# Reading the interface between a minibinder and FliS

An arginine projects from a helix of the bacterial flagellar secretion chaperone FliS, its charged tip and long carbon stem set between a leucine and an isoleucine. It belongs to the site addressed here by a 93-residue helical minibinder. Nothing that follows is measured: every structure and every outcome is a prediction.

The target, FliS: MFGGFGNRAAAYAKVSVETGVNTADPHKLILMLFDGALLQVRTAGIAIGNQDIPGKGTAISKAIEIIINGLKVSLDMNAGGELAQRLAALYDYMSERLLYANLHNSQPALDEVAGLLATLREAWAEIRSQVQPSAA

The starting binder: SNNDEYEEDYKEIVELIKEALRFLAAFLGVADKFDMEELLKELDGDDLEEAAFSIYDKLVDYFRENSEDAGDPYINRIIDQLGMLIKALKKDN

Backbone model:
């Protein structure tokens, strides 16, 4: 019965490919989470440059939410292991750097987090350019 | 200009929310039950937060009322992740 998860994911991905619209697979969800976090980090940088303190705090809080409640939580869905533990620690580190950026109005800390997110996003995109394996 | 950077940034945020909602509709198999492009135009208006969750709720409620897969834990985890992303991208709430 549950041995059919791969079949459902494949069916959803097939429909998306045939229509030429958004690919409806879990791999794309992770890419969108990376993109969302990157946008919020950039928004925080813009807010610092504009001396928009409330906008900075909001954007940083939203970036942390996406990283911790989106990306890190997704590791729990992918069956642990040493890689998952290392990524979880890296996501925690990013959150700490974002809190530092918030306290100190630090563009370098924002740039560091953005670089890490972009690197992880590229690695994620390269692992599977089409569809996530059905038996995760 | 500072204002130009904010406007470009906001437009990209709106486009990502549109992409997430298009993904949700396709993932749930309900995209053909709505005029998605007309619904997504609401995101170009003044209240991004309200429009985004209005559309999200319409898609999810339709799926849950009309699909035999409404109780599938994998599908519901994806629904929840997309809701979290949209919530995190919207203004202040």
């Amino acid at each position: 019965m549950f041995g059919g998860f791969g079949n459902r994911a494949a069916a959803y991905a097939k429909v998306s490919v045939e229509t030429g619209v958004n690919t409806a697979d879990p791999h794309k969800l992770i890419l969108m989470l990376f993109d969302g976090a990157l946008l919020q980090v950039r928004t925080a940088g813009i807010a610092i440059g504009n001396q928009d303190i409330p906008g900075k705090g909001t954007a940083i809080s939203k970036a942390i939410e996406i990283i911790i409640n989106g990306l890190k939580v997704s590791l729990d869905m992918n069956a642990g292991g040493e890689l998952a533990q290392r990524l979880a620690a890296l996501y925690d580190y990013m959150s700490e750097r974002l809190l530092y950026a918030n306290l100190h109005n630090s563009q370098p800390a924002l740039d560091e987090v953005a670089g890490l997110l972009a690197t992880l996003r590229e690695a994620w995109a390269e692992i599977r350019s089409q569809v996530q394996p059905s038996a995760a | 200009s500072n204002n130009d950077e904010y406007e470009e940034d906001y437009k990209e945020i709106v486009e990502l929310i549109k992409e997430a909602l298009r993904f949700l509709a396709a993932f749930l198999g309900v995209a053909d039950k709505f005029d998605m492009e007309e619904l997504l135009k609401e995101l170009d208006g003044d209240d991004l937060e309200e429009a985004a969750f209005s559309i999200y709720d319409k898609l999810v409620d339709y799926f849950r009322e009309n699909s035999e897969d409404a109780g599938d834990p994998y599908i519901n985890r994806i629904i929840d992740q997309l809701g979290m992303l949209i919530k995190a991208l919207k203004k202040d709430n």

In the starting model, binder helix 1 runs past target Lys28, Met32, Leu39, Arg42 and Ile46, while helix 4 lies against target Leu29, Leu33, Glu65 and Ile66. Each design is made from the best design so far and compared with it.

## Helix 1 and its partner, helix 4

Does F23V strengthen or weaken the complex with FliS?

Prediction: it weakens it. Binder Phe23 rests against target Ala24, Asp25, Lys28 and Met32, a spread that the much smaller valine probably cannot cover. The variant has no reliable pose, so its contacts are unknown. Phe23 stays.

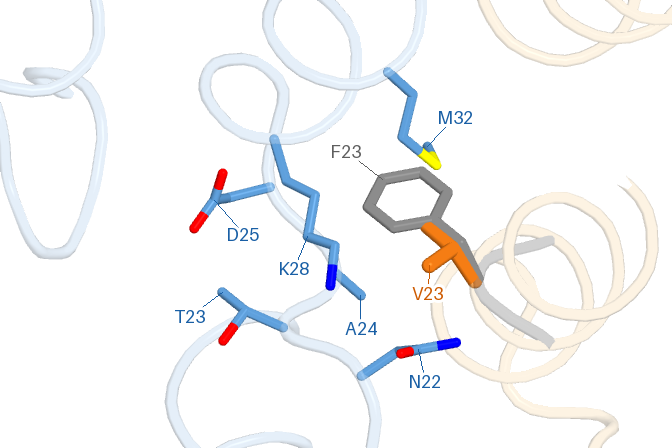
F23V overlaid on the earlier pose, with the old side chain gray, the new one orange and target residues, including Lys28 and Met32, blue. Dashes in these pictures mark polar contacts in a single prediction; some don't hold up in repeat predictions, and the text doesn't count them.

Suppose we can only afford designs that improve binding. Does R77V+M84T qualify?

Prediction: it doesn't; binding goes down. On binder helix 4, Arg77 has no lasting target contact, while Met84 lies against target Glu65 and Ile66. Threonine is shorter and less suited to a helix, which may matter, but the new pose is uncertain and the mutations are not tested apart. Both are dropped.

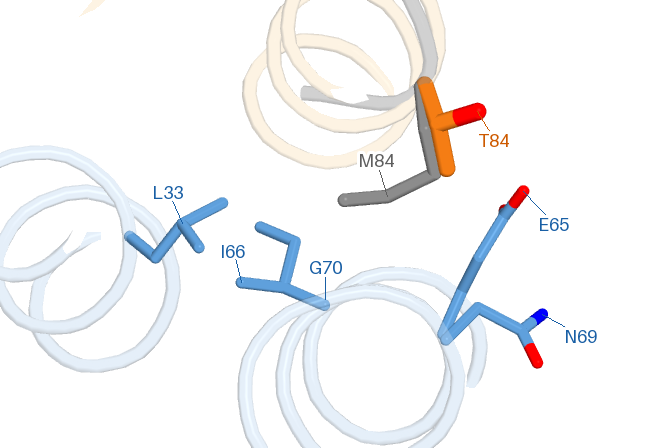
M84T overlaid on the earlier pose, near target Glu65 and Ile66.

Is the E5L design going to bind the target worse?

Prediction: yes, worse. Binder Glu5, early in helix 1, touches target Ile46. Leucine looks like a natural partner for isoleucine, yet the variant cannot be placed with confidence, and the known contact does not explain the loss. Glu5 remains.

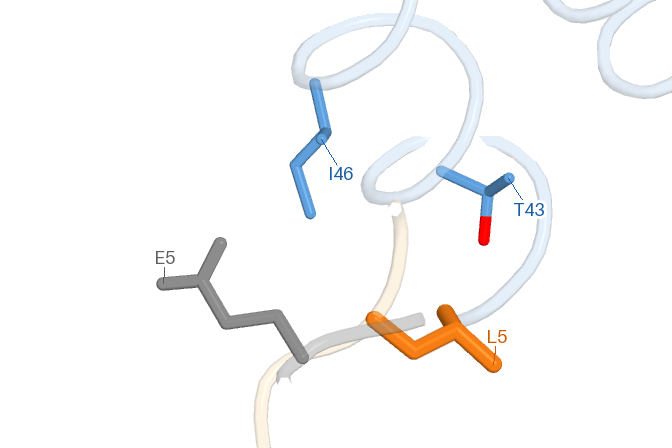
E5L beside target Thr43 and Ile46.

Does Y6F make the complex stronger or weaker?

Prediction: weaker. Binder Tyr6 leans on target Ile46 and hydrogen-bonds to target Asp52. Phenylalanine keeps the ring but lacks the hydroxyl, so that bond may help seat helix 1 in the starting design. With the new pose unsettled, this is only an inference. Tyr6 is retained.

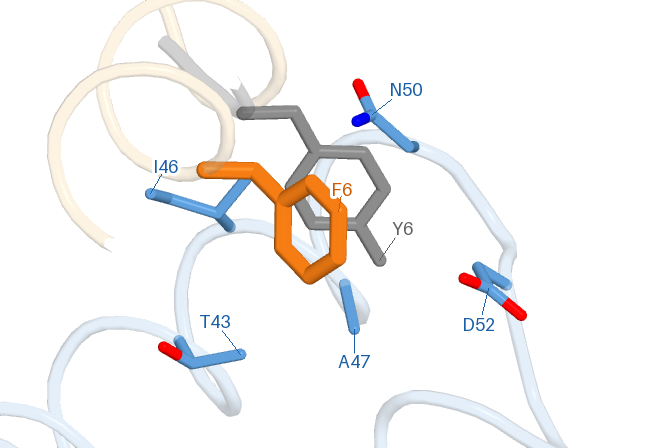
Y6F overlaid on the earlier pose, near target Ile46, Asn50 and Asp52.

If only tighter binders earn a place, does E12Y get one?

Prediction: no; binding falls. Binder Glu12 lies against target Leu39 and forms a salt bridge with target Arg42. Tyrosine removes the negative charge and adds bulk, and either could be costly, though no dependable pose shows which. Glu12 stays.

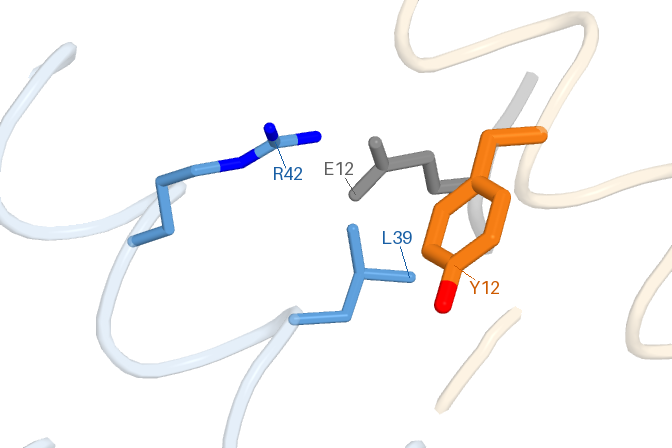
E12Y beside target Leu39 and Arg42.

Will D72K+M84K bind less well?

Prediction: yes, less well. Binder Asp72, in a loop, pairs with target Arg8, which a lysine would be expected to repel. The other mutation puts a charge where binder Met84 meets target Glu65 and the nonpolar Ile66. The variant's placement is doubtful and the blame cannot be divided, so both are set aside.

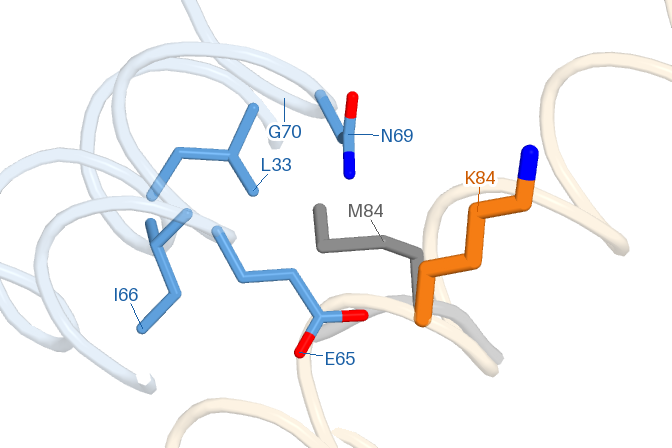
M84K overlaid on the earlier pose, near target Glu65, Ile66 and Asn69.

Does E19W tighten or loosen the complex?

Prediction: it loosens it. Binder Glu19, on helix 1, lies along target Lys28 and Met32 and makes a salt bridge to the lysine. Tryptophan cannot replace that charge pairing and may be too large, although its position is unresolved. We still hold the starting design.

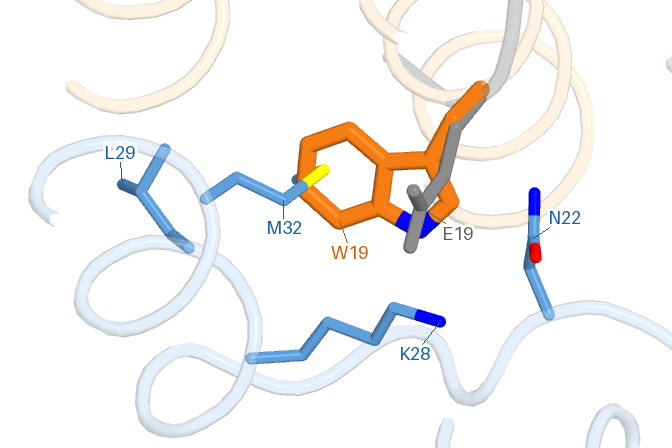
E19W overlaid on the earlier pose, near target Lys28 and Met32.

Our budget covers only gains in binding. Does D9I qualify?

Prediction: it qualifies; binding goes up greatly. Binder Asp9, on helix 1, forms a salt bridge with target Arg42, hydrogen-bonds to Thr43 and touches Thr43 and Ile46. Isoleucine gives up the polar bonds and settles against target Arg42 and Ile46. Elsewhere, binder Tyr74 gains contact with target Arg8, and binder Ile75 leaves target Tyr12.

Why might losing a salt bridge help? Burying a charge means stripping away its water, and the arginine's stem and the neighboring isoleucine probably suit a hydrocarbon better. D9I is carried forward.

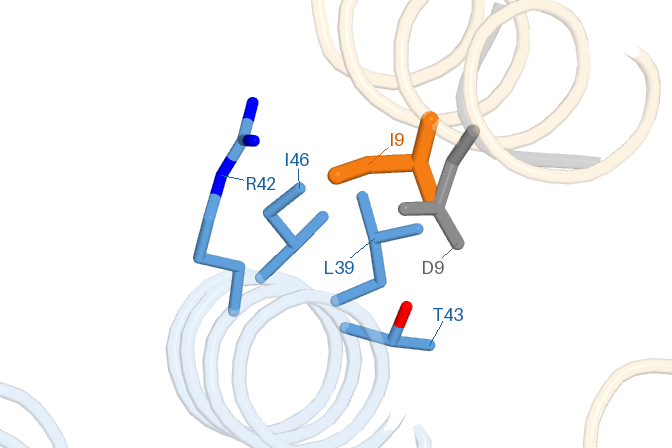
D9I among target Leu39, Arg42, Thr43 and Ile46.

## Helix 4 and the loop beyond it

Is L82K+K91E going to bind worse than the best design so far?

Prediction: yes, far worse. Binder Leu82 meets target Leu29, whereas Lys91, in the binder's tail, has no consistent partner. Forcing a charge into a leucine pairing is the likelier problem, but neither mutation is isolated and the resulting pose is unreliable. Neither is kept.

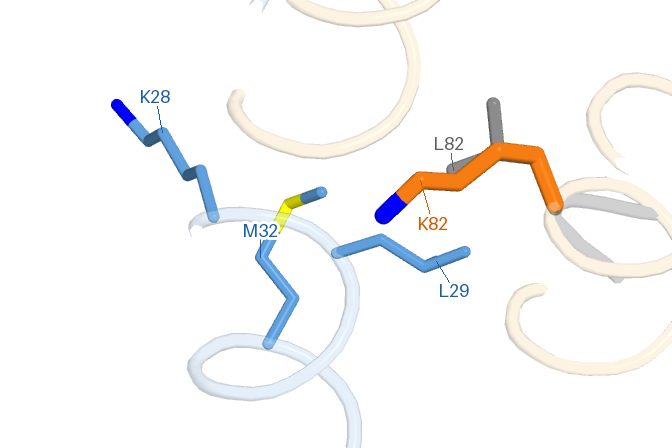
L82K overlaid on the earlier pose, near target Lys28, Leu29 and Met32.

Does I78F strengthen or weaken the complex?

Prediction: it weakens it greatly. Binder Ile78 touches target Leu29, and so does the phenylalanine replacing it. The contacts alone do not explain the drop; perhaps the rigid ring fits this spot less well than a compact, branched chain. Ile78 stays.

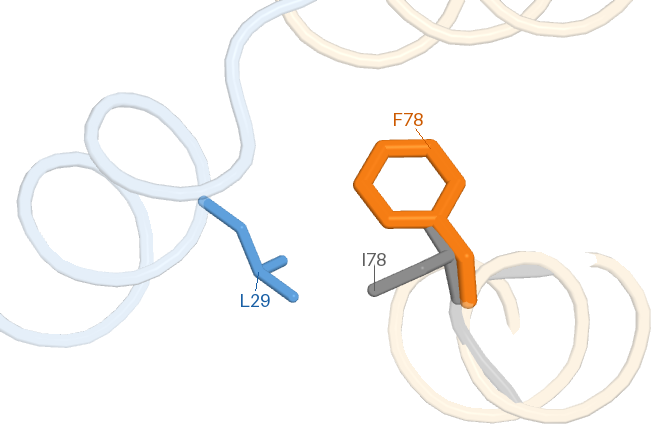
I78F beside target Leu29.

If we pay only for improved binding, is A88M worth buying?

Prediction: it is; binding rises sharply. In the best design so far, binder Ala88 touches target Ile66 and its backbone hydrogen-bonds to target Gln40. Methionine keeps both interactions and also reaches target Lys62 and Glu65, plausibly lying along their carbon stems. That appears to outweigh the contacts lost between binder Tyr74 and target Arg8, and between binder Leu85 and target Ile66. A88M joins D9I.

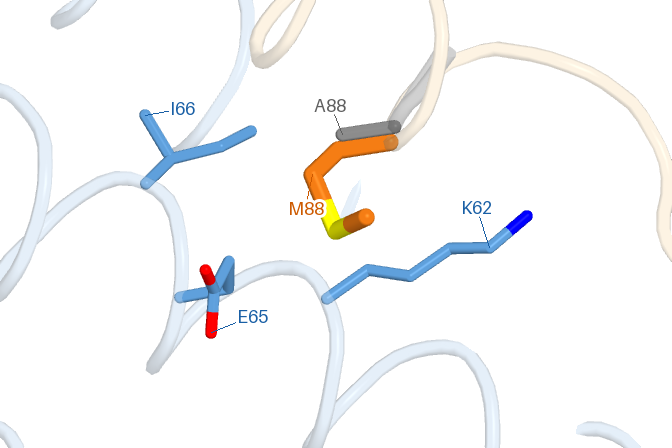
A88M beside target Lys62, Glu65 and Ile66.

Will the M84F design bind worse?

Prediction: no, about equally. Like binder Met84, the phenylalanine rests on target Glu65 and Ile66, and it extends to Asn69 as well. The position seems to accept another large nonpolar side chain, but an added contact need not bring a benefit. Met84 remains.

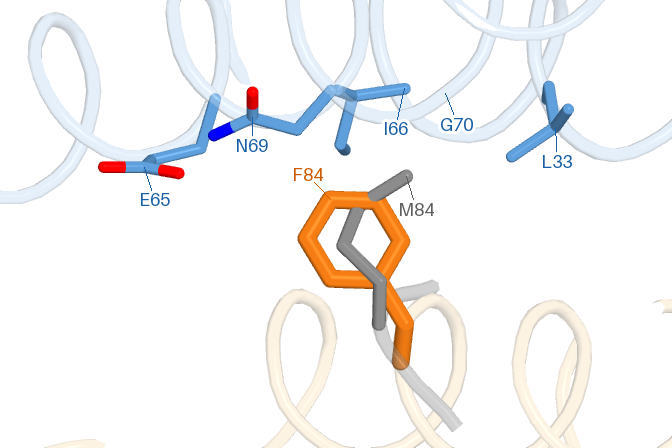
M84F beside target Glu65, Ile66 and Asn69.

Is the complex stronger or weaker with L89H?

Prediction: weaker. Binder Leu89 only grazes target Gly36, Leu39 and Gln40, and histidine holds no stable contact at all. Binder Met88 also loses target Lys62 and Glu65, while the hydrogen bond from binder Gln81 moves from the backbone of target Asn69 to that of Gly70.

New contacts, from binder Phe23 to target Leu29 and binder Met84 to target Asn69, apparently do not compensate. The more polar ring may disturb how helix 4 sits. Leu89 is kept.

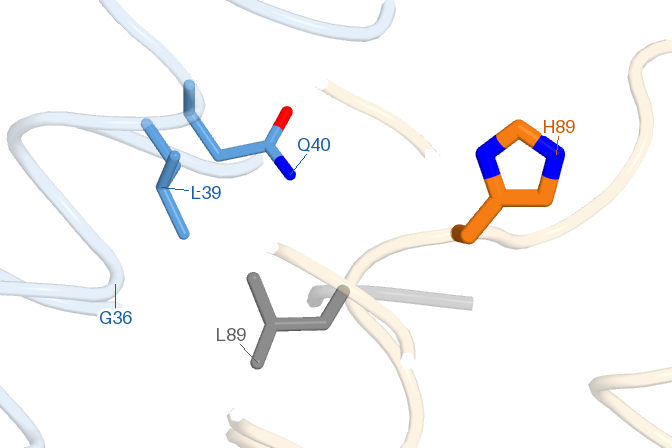
L89H near target Gly36, Leu39 and Gln40.

With room only for stronger binders, does K90I+K91P make the cut?

Prediction: it does; binding goes up. In the binder's tail, residue 90 keeps its backbone hydrogen bond to target Lys62, and residue 91 still just brushes that lysine. Farther off, binder Phe23 gains target Leu29, and binder Glu19 comes near the like-charged target Asp35.

These contacts offer no clear explanation. Removing positive charges near target Lys62 could help, as could stiffening the loop with proline, but neither mutation can claim the credit alone. Both are carried forward.

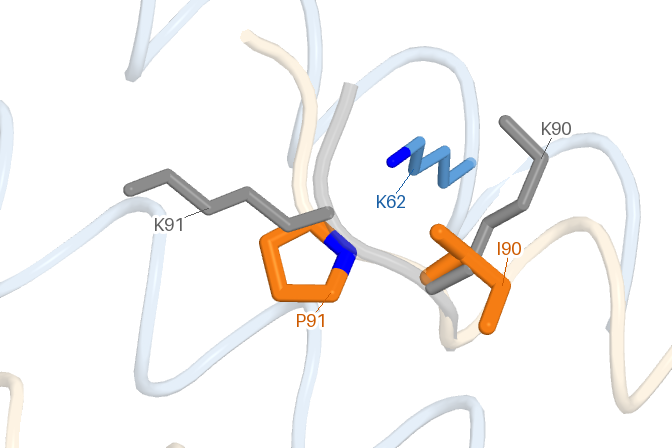
K90I+K91P beside target Lys62.

## Away from the contact surface

Is Y56F going to bind FliS worse?

Prediction: no, about the same. Neither tyrosine nor phenylalanine at this position on binder helix 3 keeps in contact with FliS, so the hydroxyl probably matters little to the interface. Binder Tyr74 and Arg77 pick up target Met77 without evident benefit. Tyr56 stays.

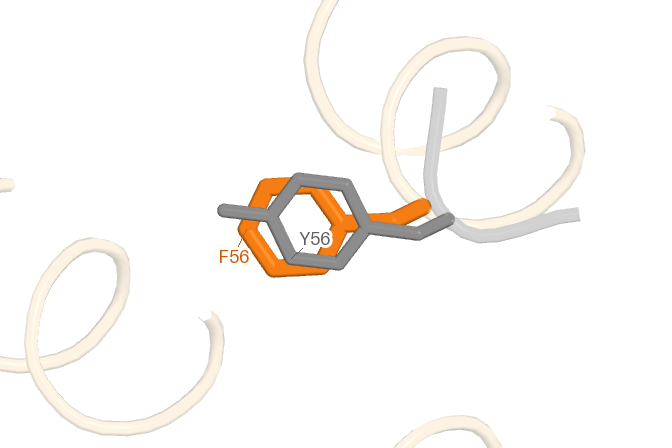
Y56F, with no target residue near enough to draw.

Does A70D strengthen or weaken the complex?

Prediction: it does neither. Binder residue 70 sits in a loop, without a regular target partner before or after the mutation. The added charge presumably faces water. A70D is not adopted.

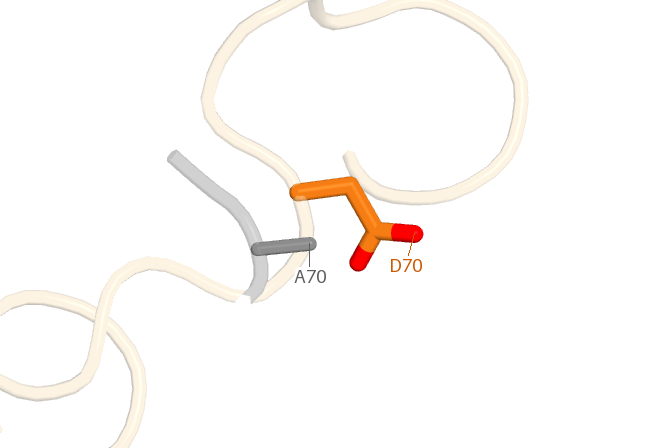
A70D, with no target residue within drawing distance.

## Around target Leu29 and Met32

Does Q81L qualify for a budget reserved for better binding?

Prediction: it doesn't; binding declines. In the best design so far, binder Gln81 on helix 4 hydrogen-bonds to target Ser74 and the backbone of target Asn69. Leucine trades those bonds for packing against target Leu29 and Gly70. Although binder Glu19 also moves clear of target Asp35, the polar bonds seem to be worth more. Gln81 stays.

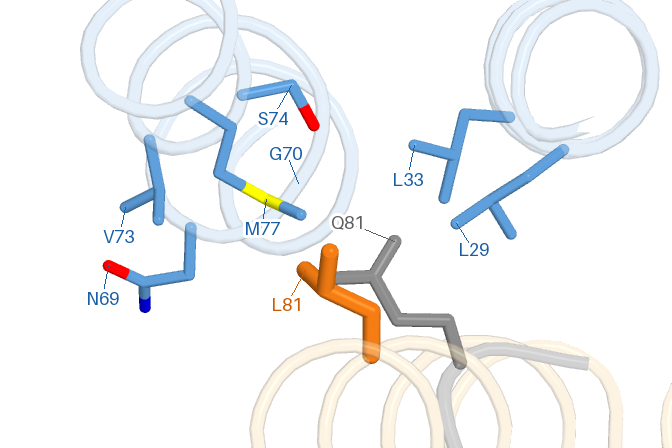
Q81L among target Leu29, Asn69, Gly70 and Ser74.

Will F23L+L89Y bind the target worse?

Prediction: yes, much worse. Leucine at binder position 23 keeps target Lys28, Leu29 and Met32 but loses Ala24 and Asp25. Tyrosine at binder position 89 presses on target Gly36 and Leu39, which Leu89 only skims. Binder Leu85 regains target Ile66, and the backbone of binder Met88 bonds to target Lys62.

Along helix 1, however, binder Ile9, Glu12 and Leu16 lose their packing against target Arg42, Leu39 and Met32, respectively. A need for the Phe23 ring would agree with F23V, but the bulky tyrosine could also be displacing the helix. Neither mutation is kept.

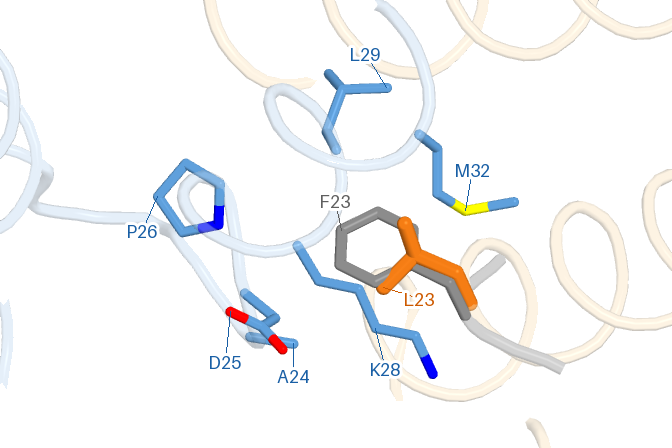
F23L beside target Ala24, Asp25, Lys28, Leu29 and Met32.

## The whole interface

The best design overall carries D9I+A88M+K90I+K91P. It is predicted to bind far better than the start, and its interface is modelled with confidence.

Its sequence: SNNDEYEEIYKEIVELIKEALRFLAAFLGVADKFDMEELLKELDGDDLEEAAFSIYDKLVDYFRENSEDAGDPYINRIIDQLGMLIKMLIPDN

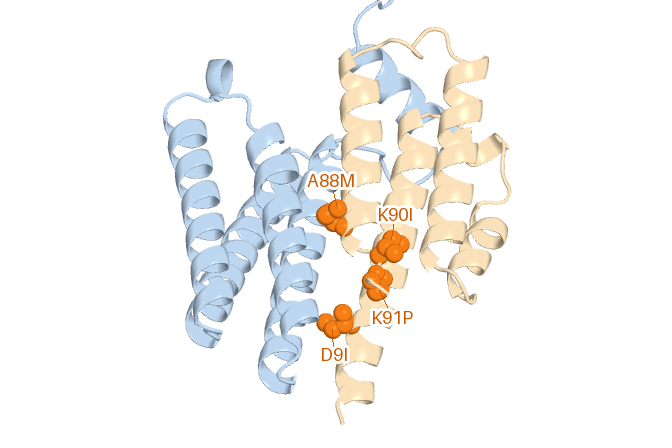
The final complex, with FliS pale blue, the binder pale orange and the side chains that differ from the start as orange spheres.

So what does FliS want from a binder? On helix 1, the predictions favor nonpolar isoleucine over aspartate at position 9, against target Arg42 and Ile46, and an aromatic ring at 23, spanning target Ala24 to Met32. They also favor keeping binder Glu5 and Tyr6, along with Glu12 and Glu19 as partners for target Arg42 and Lys28.

On helix 4, they favor aliphatic side chains at 78 and 82 against target Leu29, a hydrogen-bonding glutamine at 81, methionine or phenylalanine at 84, and methionine's reach at 88, across target Lys62, Glu65 and Ile66. Binder Leu16 and Leu85 cover target Met32, though neither is varied here. In the tail, isoleucine and proline together are preferred to the lysines at 90 and 91.

The predictions argue against shrinking binder Phe23, putting phenylalanine at 78 or histidine at 89, and swapping the salt-bridging glutamates for aromatics. Less certainly, they disfavor lysine at 72, 82 or 84. Nonpolar replacement pays only in particular places: it is predicted to help at binder position 9, but to hurt at 5 and 81.